A protein surface that mixes charged side chains, amides and only a few nonpolar groups poses an awkward problem: a binder must replace the water it strips from polar atoms while finding enough hydrocarbon to rest against. The site considered here, on an acyltransferase from Bacillota, is such a surface, and the binder is a nanobody. All structures and outcomes are computational predictions, not experimental measurements.

The target sequence is: MVFSRIRKYLALKRITNQGTNIIIKPPFHIDYDENIKIGNHVYINRGSRLNGHGGIKIGSNVVFGPEVFVWSADHHYDSDTYIPYDEKVIKKIIEIEDNVWIGAHAKILPGIKIEEGAIVAMGSVITKNVPKGAIVGGNPARILKYRDLEKYERLKNEGKYYLKHKYLGNLK

The starting nanobody is: EVKLVESGGGLVQPGGSLRLSCAASGSISRLSFMGWYRQTPGKQRDLVADISKYGVAFYGDSVKGRFTISRDNTKNTVYLQMNSLKPEDTAVYYCYGETKSREKYWGQGTQVTVSS

Co-folded model of the target and the binder:
Amino acid sequence: MVFSRIRKYLALKRITNQGTNIIIKPPFHIDYDENIKIGNHVYINRGSRLNGHGGIKIGSNVVFGPEVFVWSADHHYDSDTYIPYDEKVIKKIIEIEDNVWIGAHAKILPGIKIEEGAIVAMGSVITKNVPKGAIVGGNPARILKYRDLEKYERLKNEGKYYLKHKYLGNLK
Amino acid sequence: EVKLVESGGGLVQPGGSLRLSCAASGSISRLSFMGWYRQTPGKQRDLVADISKYGVAFYGDSVKGRFTISRDNTKNTVYLQMNSLKPEDTAVYYCYGETKSREKYWGQGTQVTVSS
Repeated sequence: MVFSRIRKYLALKRITNQGTNIIIKPPFHIDYDENIKIGNHVYINRGSRLNGHGGIKIGSNVVFGPEVFVWSADHHYDSDTYIPYDEKVIKKIIEIEDNVWIGAHAKILPGIKIEEGAIVAMGSVITKNVPKGAIVGGNPARILKYRDLEKYERLKNEGKYYLKHKYLGNLK
Repeated sequence: EVKLVESGGGLVQPGGSLRLSCAASGSISRLSFMGWYRQTPGKQRDLVADISKYGVAFYGDSVKGRFTISRDNTKNTVYLQMNSLKPEDTAVYYCYGETKSREKYWGQGTQVTVSS
């Protein structure tokens, strides 16, 4: 109990010290935090599970809803020696770019890239890369529509980032 | 308590390749990451690539697909293979190491020049 609480605190600090305004709400489970890179202004809501065994890169101005699952490694199910898998770990980095919003209960599988400005709808299981500005949903997830990319680029060029705006307001 | 020594810089033509090496000594087991940053005059140091002690590599956007970082634990050395070099890659390249507690260590730097 005390032992695991200290380990959780250290893992949290190693992540939150990487940038400005990084908030990870308890409860959370973070494995291999040394393999997790994160930018500025990131809000990760309660119940998140981050397995960094294969690497996780999170950009800036990123929001996770509650209970998001990010899993960067898999078992070697195609084993020549054992069923259902062997001791080999299949590592596949996950990349979540700037300005991404990941809805509650979404699951991000090993090796996925979610490009800037994308939105992952609540409850989605992401099995393929998500293109810039796409709004995806379902299990397996598919593209539902796109942001207005012209408007997205304008707001980005003007520096209109919500988490940064909120953070600067709170300093007053 | 950690010392980092770079080698392998130099002058190369566009499209060419170079391999940088960084040997670490001292309390190297404390390093969570080793890697490379680069700096052009008038700009801040930018991440080129780093690699965790678990072999997980991260790349800057401008070098992804062209550069490869690797780690030889028996020699306590990290390598940066730089392929398809462009004039824009011209910079001083610094070996970099970071501990779990975010203590940072820097090498002296090695010049890479990509020019005709």

Numbering runs sequentially along each chain and follows no antibody scheme. In the starting model, the nanobody's CDR2 lies across target loops and strands bearing Tyr32, Glu34, Asn35, Lys37 and Ile93. CDR1 also meets target Glu34 and Lys37, while CDR3 reaches the helical target residues Arg14, Asn17 and Gln18. This nanobody serves as the initial working design, the best so far, against which a variant is judged.

The first variant has glutamine in place of Arg102, a CDR3 residue that hydrogen-bonds to the backbone of target Asn17 and rests against Gln18. The calculation favors it, and it becomes the working design. Gln102 hydrogen-bonds to Asn17, and target Arg14 gains a salt bridge with binder Glu98 and backbone hydrogen bonds from Thr99 and Lys100, although binder Phe33 loses its packing. The benefit may come from CDR3 resettling around Arg14.

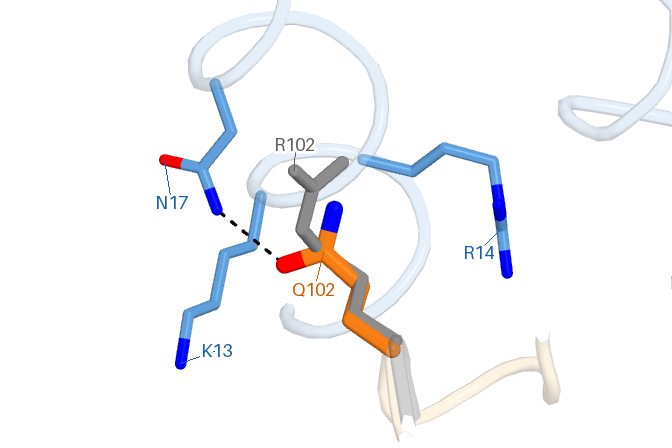
Glutamine (orange) in place of Arg102 (gray) is shown with target Lys13, Arg14 and Asn17 (blue), the old binder being laid onto the new pose. These views use one predicted model apiece and draw its polar contacts as dashes; the text goes by what most predictions agree on, which may be fewer bonds.

Tyrosine is next put in place of Glu98, the CDR3 residue now paired with target Arg14. This variant is disfavored. Tyr98 finds no lasting partner, and the backbone hydrogen bonds to Arg14 disappear, suggesting that the salt bridge supports this arrangement of the loop.

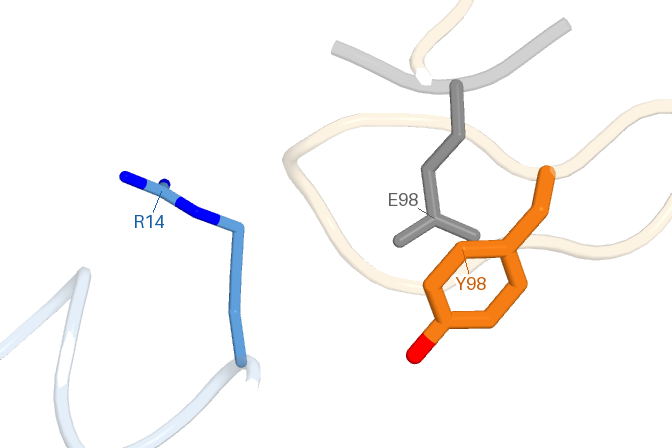
Tyrosine in place of Glu98 is shown with target Arg14.

Serine in place of Gln102 shortens the side chain that hydrogen-bonds to target Asn17. The calculation is essentially indifferent, and the working design keeps glutamine. Ser102 only grazes target Arg14, so the glutamine's hydrogen bond seems to add little.

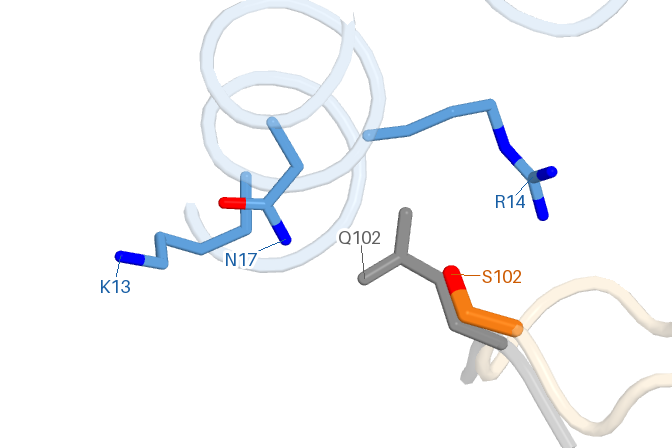
Serine in place of Gln102 is shown with target Lys13, Arg14 and Asn17.

Another variant combines methionine in place of Phe33, lysine in place of Ser52 and histidine in place of Glu98. Phe33 lightly brushes target Arg14, Ser52 hydrogen-bonds to target Asn35, and Glu98 pairs with Arg14. The combination is strongly disfavored. No reliable complex is predicted; a long lysine may fit poorly where serine meets Asn35, but the effects cannot be separated.

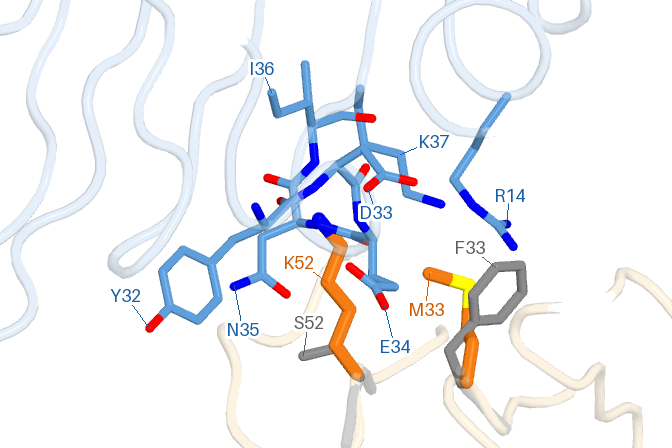
Lysine in place of Ser52 and methionine in place of Phe33 are overlaid on the earlier pose, near target Arg14, Glu34, Asn35 and Lys37.

Arginine in place of Glu98 reverses the charge of the residue salt-bridged to target Arg14. The calculation disfavors the change. Arg98 makes no steady contact, the backbone hydrogen bonds to Arg14 are lost, and binder Lys100 gives up a salt bridge with target Asp33. In this background, CDR3 apparently loses its polar network without adequate compensation.

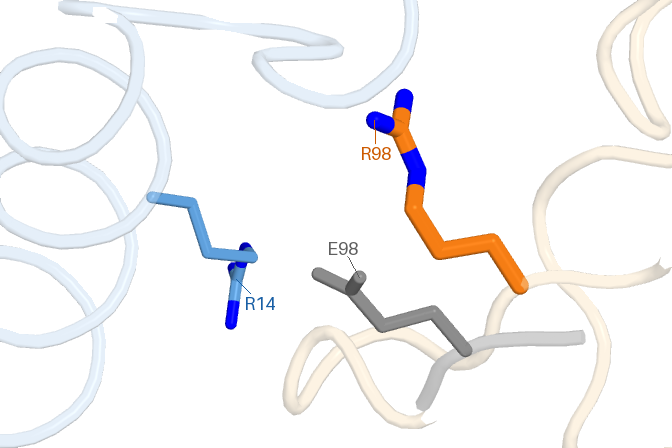
Arginine in place of Glu98 is shown with target Arg14.

Histidine in place of Ser52, glutamine in place of Phe58 and tryptophan in place of Lys100 are tested together. Ser52 hydrogen-bonds to target Asn35, Phe58 lies against target Asn35, Lys37 and Ile93, and Lys100 pairs with target Asp33 and Glu34 while its backbone bonds to Arg14. This variant is heavily disfavored, and the model cannot place it with confidence. Hydrogen bonding, nonpolar packing and charge pairing are all altered, and any could be responsible.

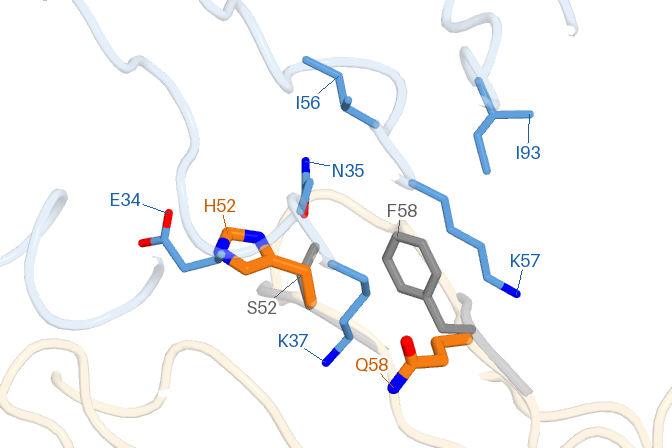
Glutamine in place of Phe58 and histidine in place of Ser52 are overlaid on the earlier pose, near target Asn35, Lys37, Lys57 and Ile93.

Leucine in place of Tyr54 changes a CDR2 residue that leans on target Tyr32 and makes a backbone hydrogen bond to Lys91. The calculation strongly disfavors it. No dependable binding geometry emerges, which suggests that this working design relies on the way the tyrosine sits against Tyr32.

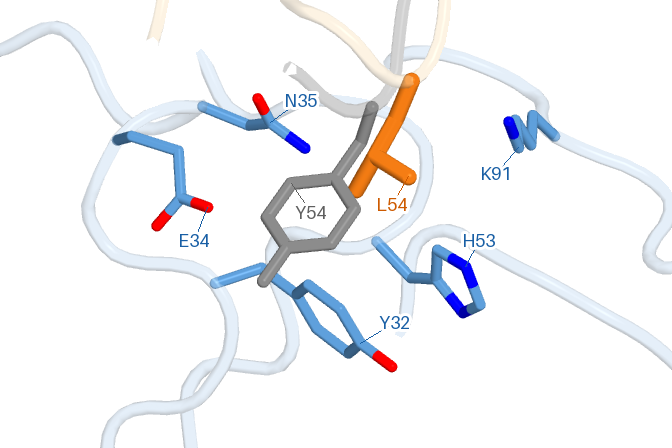
Leucine in place of Tyr54 is shown with target Tyr32, Glu34, Asn35, His53 and Lys91.

Asparagine in place of Asp50 neutralizes the CDR2 partner in a salt bridge with target Lys37. The variant is strongly disfavored, and its position on the target becomes uncertain. Because the amide is nearly the same size as the carboxylate, the missing charge is the likely cause.

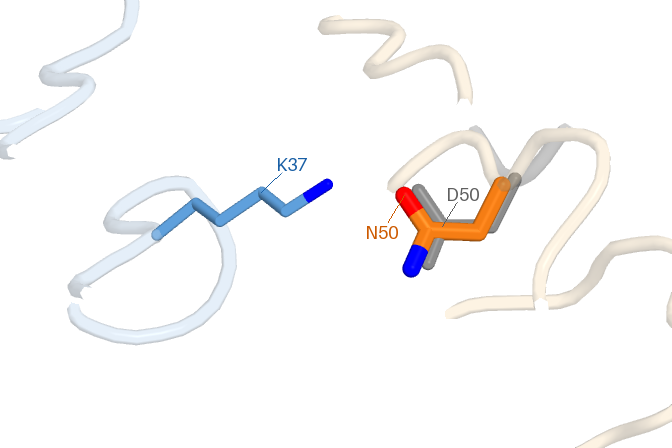
Asparagine in place of Asp50 is shown with target Lys37.

In CDR1, aspartate is tried in place of Phe33, which has only a glancing contact with target Arg14. The calculation disfavors this by a wide margin and yields no trustworthy complex. So slight a contact does not explain the result. The ring may help shape the binding face, or a new carboxylate may be repelled by target Glu34.

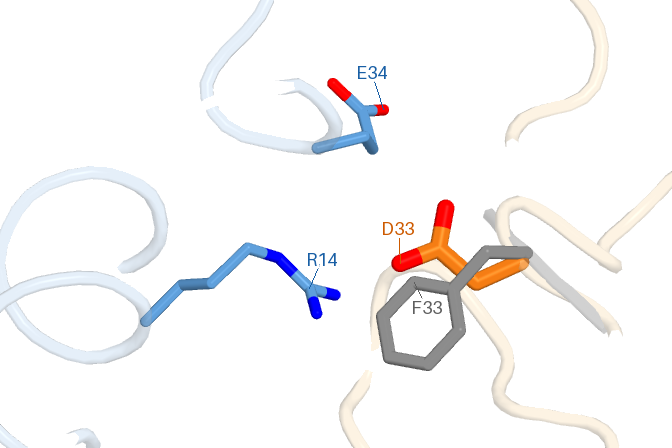
Aspartate in place of Phe33 is overlaid on the earlier pose, near target Arg14 and Glu34.

Tyrosine in place of Phe58 adds a hydroxyl to the CDR2 ring that covers target Asn35, Lys37 and Ile93. It is strongly disfavored, with no convincing placement of the nanobody. The patch may lack either room for the hydroxyl or a partner to repay its loss of water.

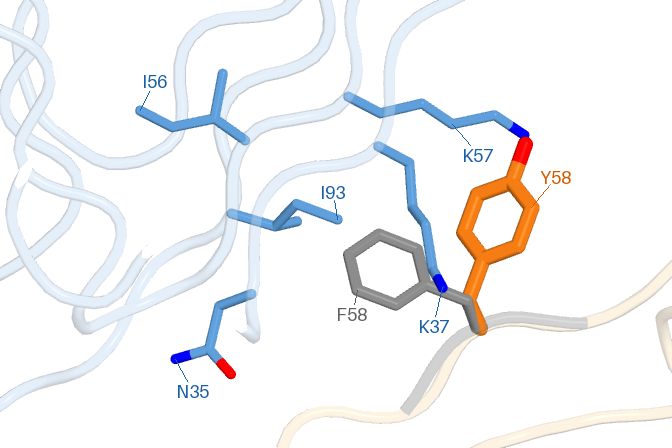
Tyrosine in place of Phe58 is overlaid on the earlier pose, near target Asn35, Lys37, Ile56, Lys57 and Ile93.

The next variant joins leucine in place of Tyr54, arginine in place of Glu98 and serine in place of Gln102. On the target, the tyrosine contacts Tyr32 and Lys91, the glutamate Arg14, and the glutamine Asn17. The combination is favored by the calculation, and all three replacements enter the working design. Leu54 fits against target Tyr32 and Asn35, Arg98 lies along target Gln18 and hydrogen-bonds to it, and Ser102 touches Asn17. Binder Phe33 also regains target Lys37, and binder Val56 reaches Ile93. Singly, these replacements are disfavored or neutral, so their effects depend on one another. Perhaps a small shift of the whole nanobody lets arginine find the amide of Gln18 while leucine settles at the other end of the site.

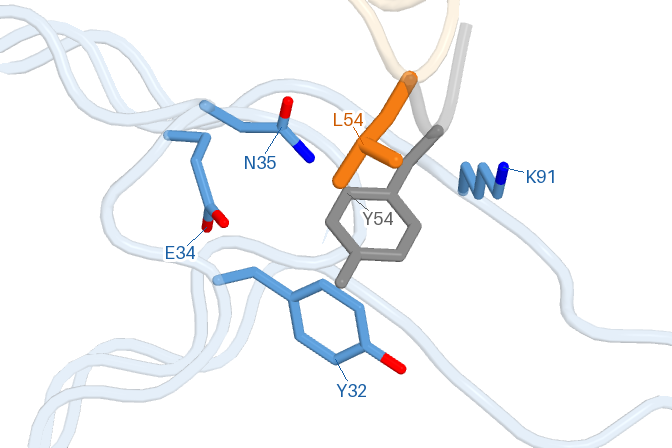
Leucine in place of Tyr54 is shown in the combined variant with target Tyr32, Glu34, Asn35 and Lys91.

Glycine in place of Ser32 removes a CDR1 side chain that now has no persistent target contact. The calculation favors the replacement, and it is carried forward. Gly32 makes no steady contact either, but binder Leu54 gains packing against target Glu34. The effect is probably indirect, since glycine allows backbone conformations that other residues resist.

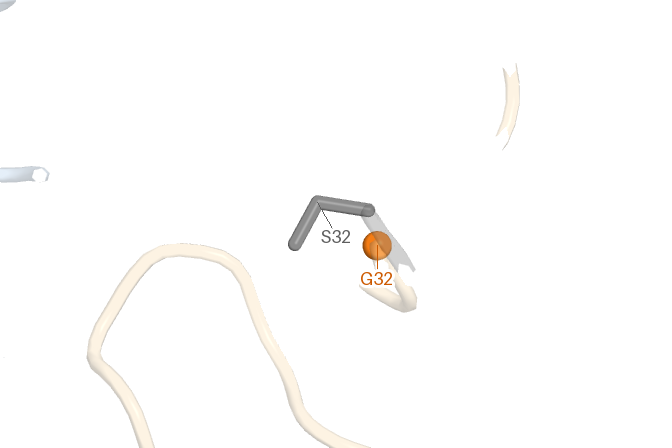
Glycine in place of Ser32 is shown, with no target residue near enough to be drawn.

Glutamate in place of Asp50 lengthens the acid paired with target Lys37. This variant is disfavored. Glu50 keeps the salt bridge and adds packing against the lysine, so the contacts do not account for the decline. The extra methylene may make the pairing more strained.

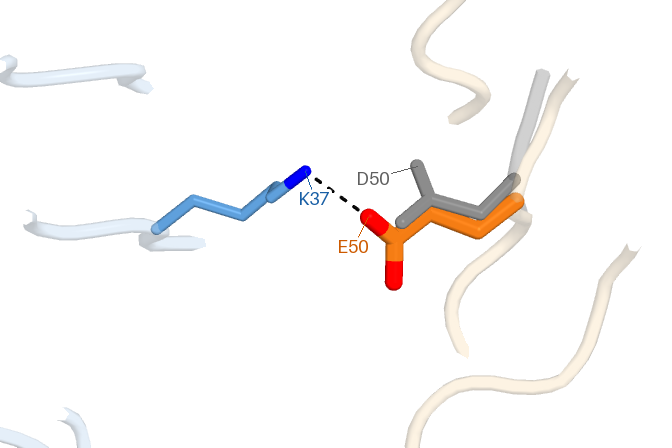
Glutamate in place of Asp50 is shown with target Lys37.

Tyrosine in place of Phe33, histidine in place of Asp50 and valine in place of Phe58 are introduced together. Each old residue contacts target Lys37; Phe33 also meets target Asn35, and Phe58 now spans target Gly55, Ile56 and Lys57. The calculation strongly disfavors the variant and gives it no reliable orientation. Disruption of the surroundings of Lys37 is plausible, though no single replacement can be blamed.

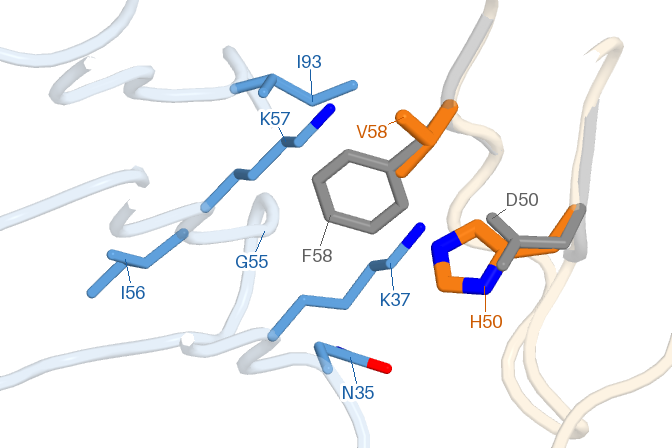
Valine in place of Phe58 and histidine in place of Asp50 are overlaid on the earlier pose, near target Lys37, Gly55, Ile56, Lys57 and Ile93.

Leucine in place of Phe58 offers a branched aliphatic group where the ring covers target Lys37, Gly55, Ile56 and Lys57. It is heavily disfavored, and the predicted complex is again uncertain. Taken with the tyrosine result, this suggests that the patch suits a broad, flat side chain without a polar tip.

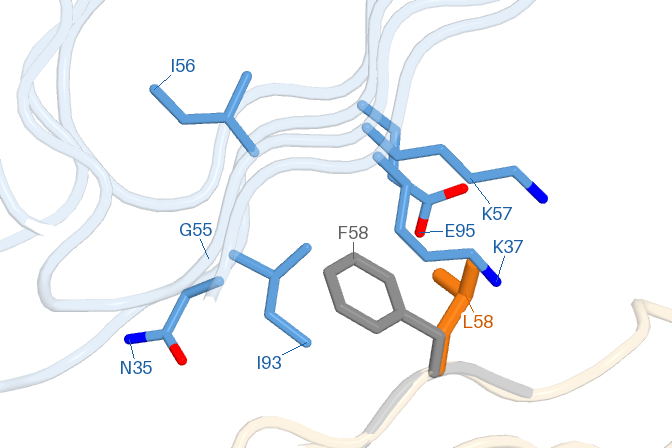
Leucine in place of Phe58 is overlaid on the earlier pose, near target Lys37, Gly55, Ile56, Lys57 and Ile93.

A further variant carries serine in place of Arg30, arginine in place of Lys53 and asparagine in place of Ser101, one in each CDR. Neither Arg30 nor Lys53 holds a steady contact, and Ser101 only skims target Asn17. The set is favored and becomes the working design. Ser30 has no regular partner, Arg53 just reaches target Glu34, and Asn101 remains marginal at Asn17, while the hydrogen bond from binder Arg98 to target Gln18, which had lapsed, returns. These peripheral contacts explain little, and the gain cannot be assigned to any one replacement.

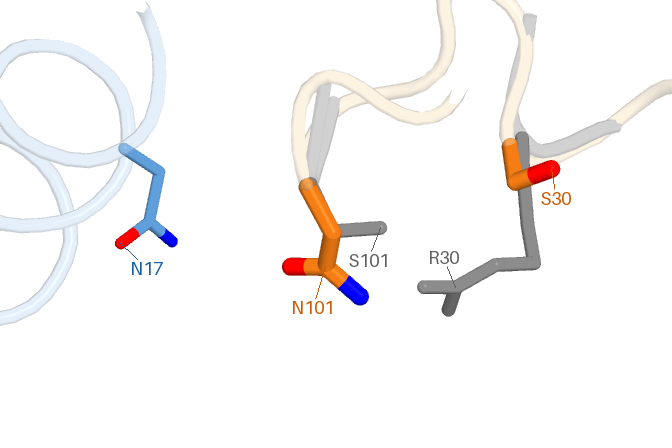
Asparagine in place of Ser101 and serine in place of Arg30 are shown with target Asn17.

Tyrosine in place of Phe33 is then examined alone, at a ring that rests on target Asn35 and Lys37. The calculation strongly disfavors it. Tyr33 keeps Lys37 and hydrogen-bonds to the backbone of target Glu34, but it leaves Asn35, and binder Arg98 loses its hydrogen bond to Gln18. Accommodating the hydroxyl apparently costs more than the new bond returns.

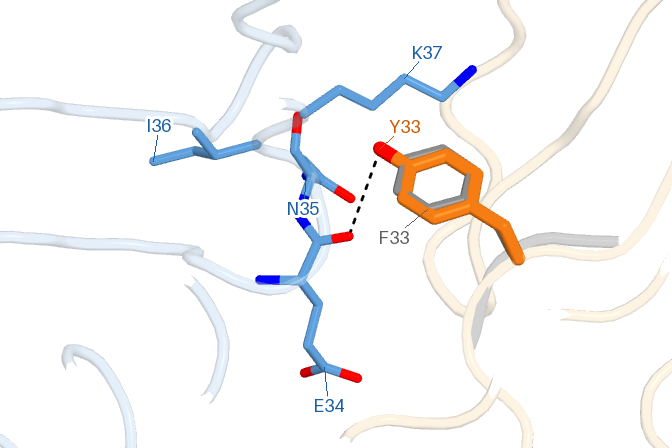
Tyrosine in place of Phe33 is shown with target Glu34, Asn35, Ile36 and Lys37.

Tyrosine in place of Phe33 is also combined with threonine in place of Leu54 and leucine in place of Ser102. Phe33 contacts target Asn35 and Lys37, Leu54 covers target Tyr32, Glu34 and Asn35, and Ser102 touches target Asn17 and hydrogen-bonds to its backbone. This variant is strongly disfavored. Tyr33 again bonds to the Glu34 backbone, Thr54 trades the leucine's packing for a backbone hydrogen bond to target Lys91, and Leu102 touches Asn17 without bonding. Binder Val56 and Phe58 lose some packing as well. The tyrosine could suffice to explain the outcome, leaving the effects of the other replacements unresolved.

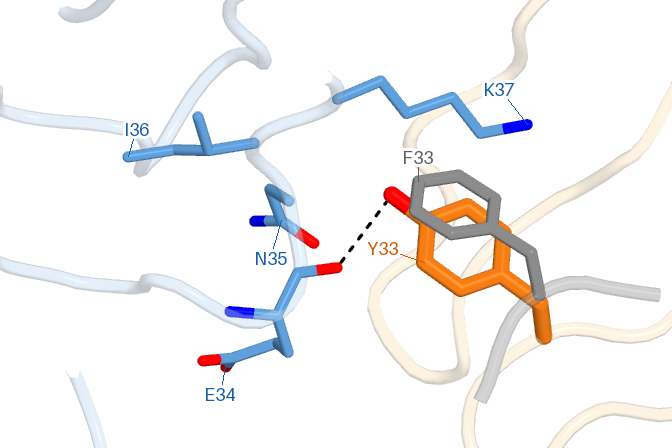
Tyrosine in place of Phe33 is shown in the combined variant with target Glu34, Asn35, Ile36 and Lys37.

The best design overall differs from the start by Ser30, Gly32, Arg53, Leu54, Arg98, Asn101 and Ser102. The calculation strongly favors it over the starting nanobody and predicts its interface with confidence.

Its sequence is: EVKLVESGGGLVQPGGSLRLSCAASGSISSLGFMGWYRQTPGKQRDLVADISRLGVAFYGDSVKGRFTISRDNTKNTVYLQMNSLKPEDTAVYYCYGRTKNSEKYWGQGTQVTVSS

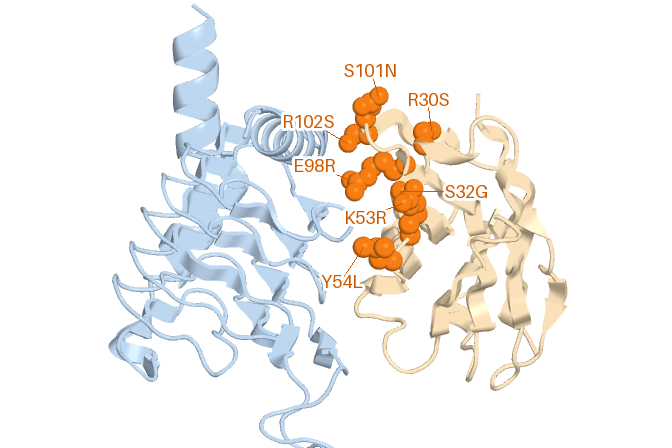
The whole final complex is shown with the target in pale blue, the binder in pale orange and the side chains that differ from the start as orange spheres.

Against this target, the predictions favor a binder organized around target Lys37 and Asn35. The lysine is best met by a short acid at binder position 50, accompanied by phenylalanines at 33 and 58, the latter extending over target Gly55 to Lys57 and Ile93. Binder Ser52 hydrogen-bonds to Asn35, Val56 adds nonpolar packing, and framework Lys64 pairs with target Glu95, although none of these is tested alone. Leucine at 54 against target Tyr32, arginine at 98 against Gln18 and serine at 102 against Asn17 are favored as a set, and glycine at 32 appears to help indirectly.

The predictions argue against neutralizing or lengthening binder Asp50, adding a hydroxyl to either phenylalanine, placing an acid at 33 or reducing the ring at 58 to leucine. They also disfavor introducing Leu54 or Arg98 on its own. At this site, an added hydrogen bond is no assurance of better predicted binding, particularly when existing packing is given up to make it.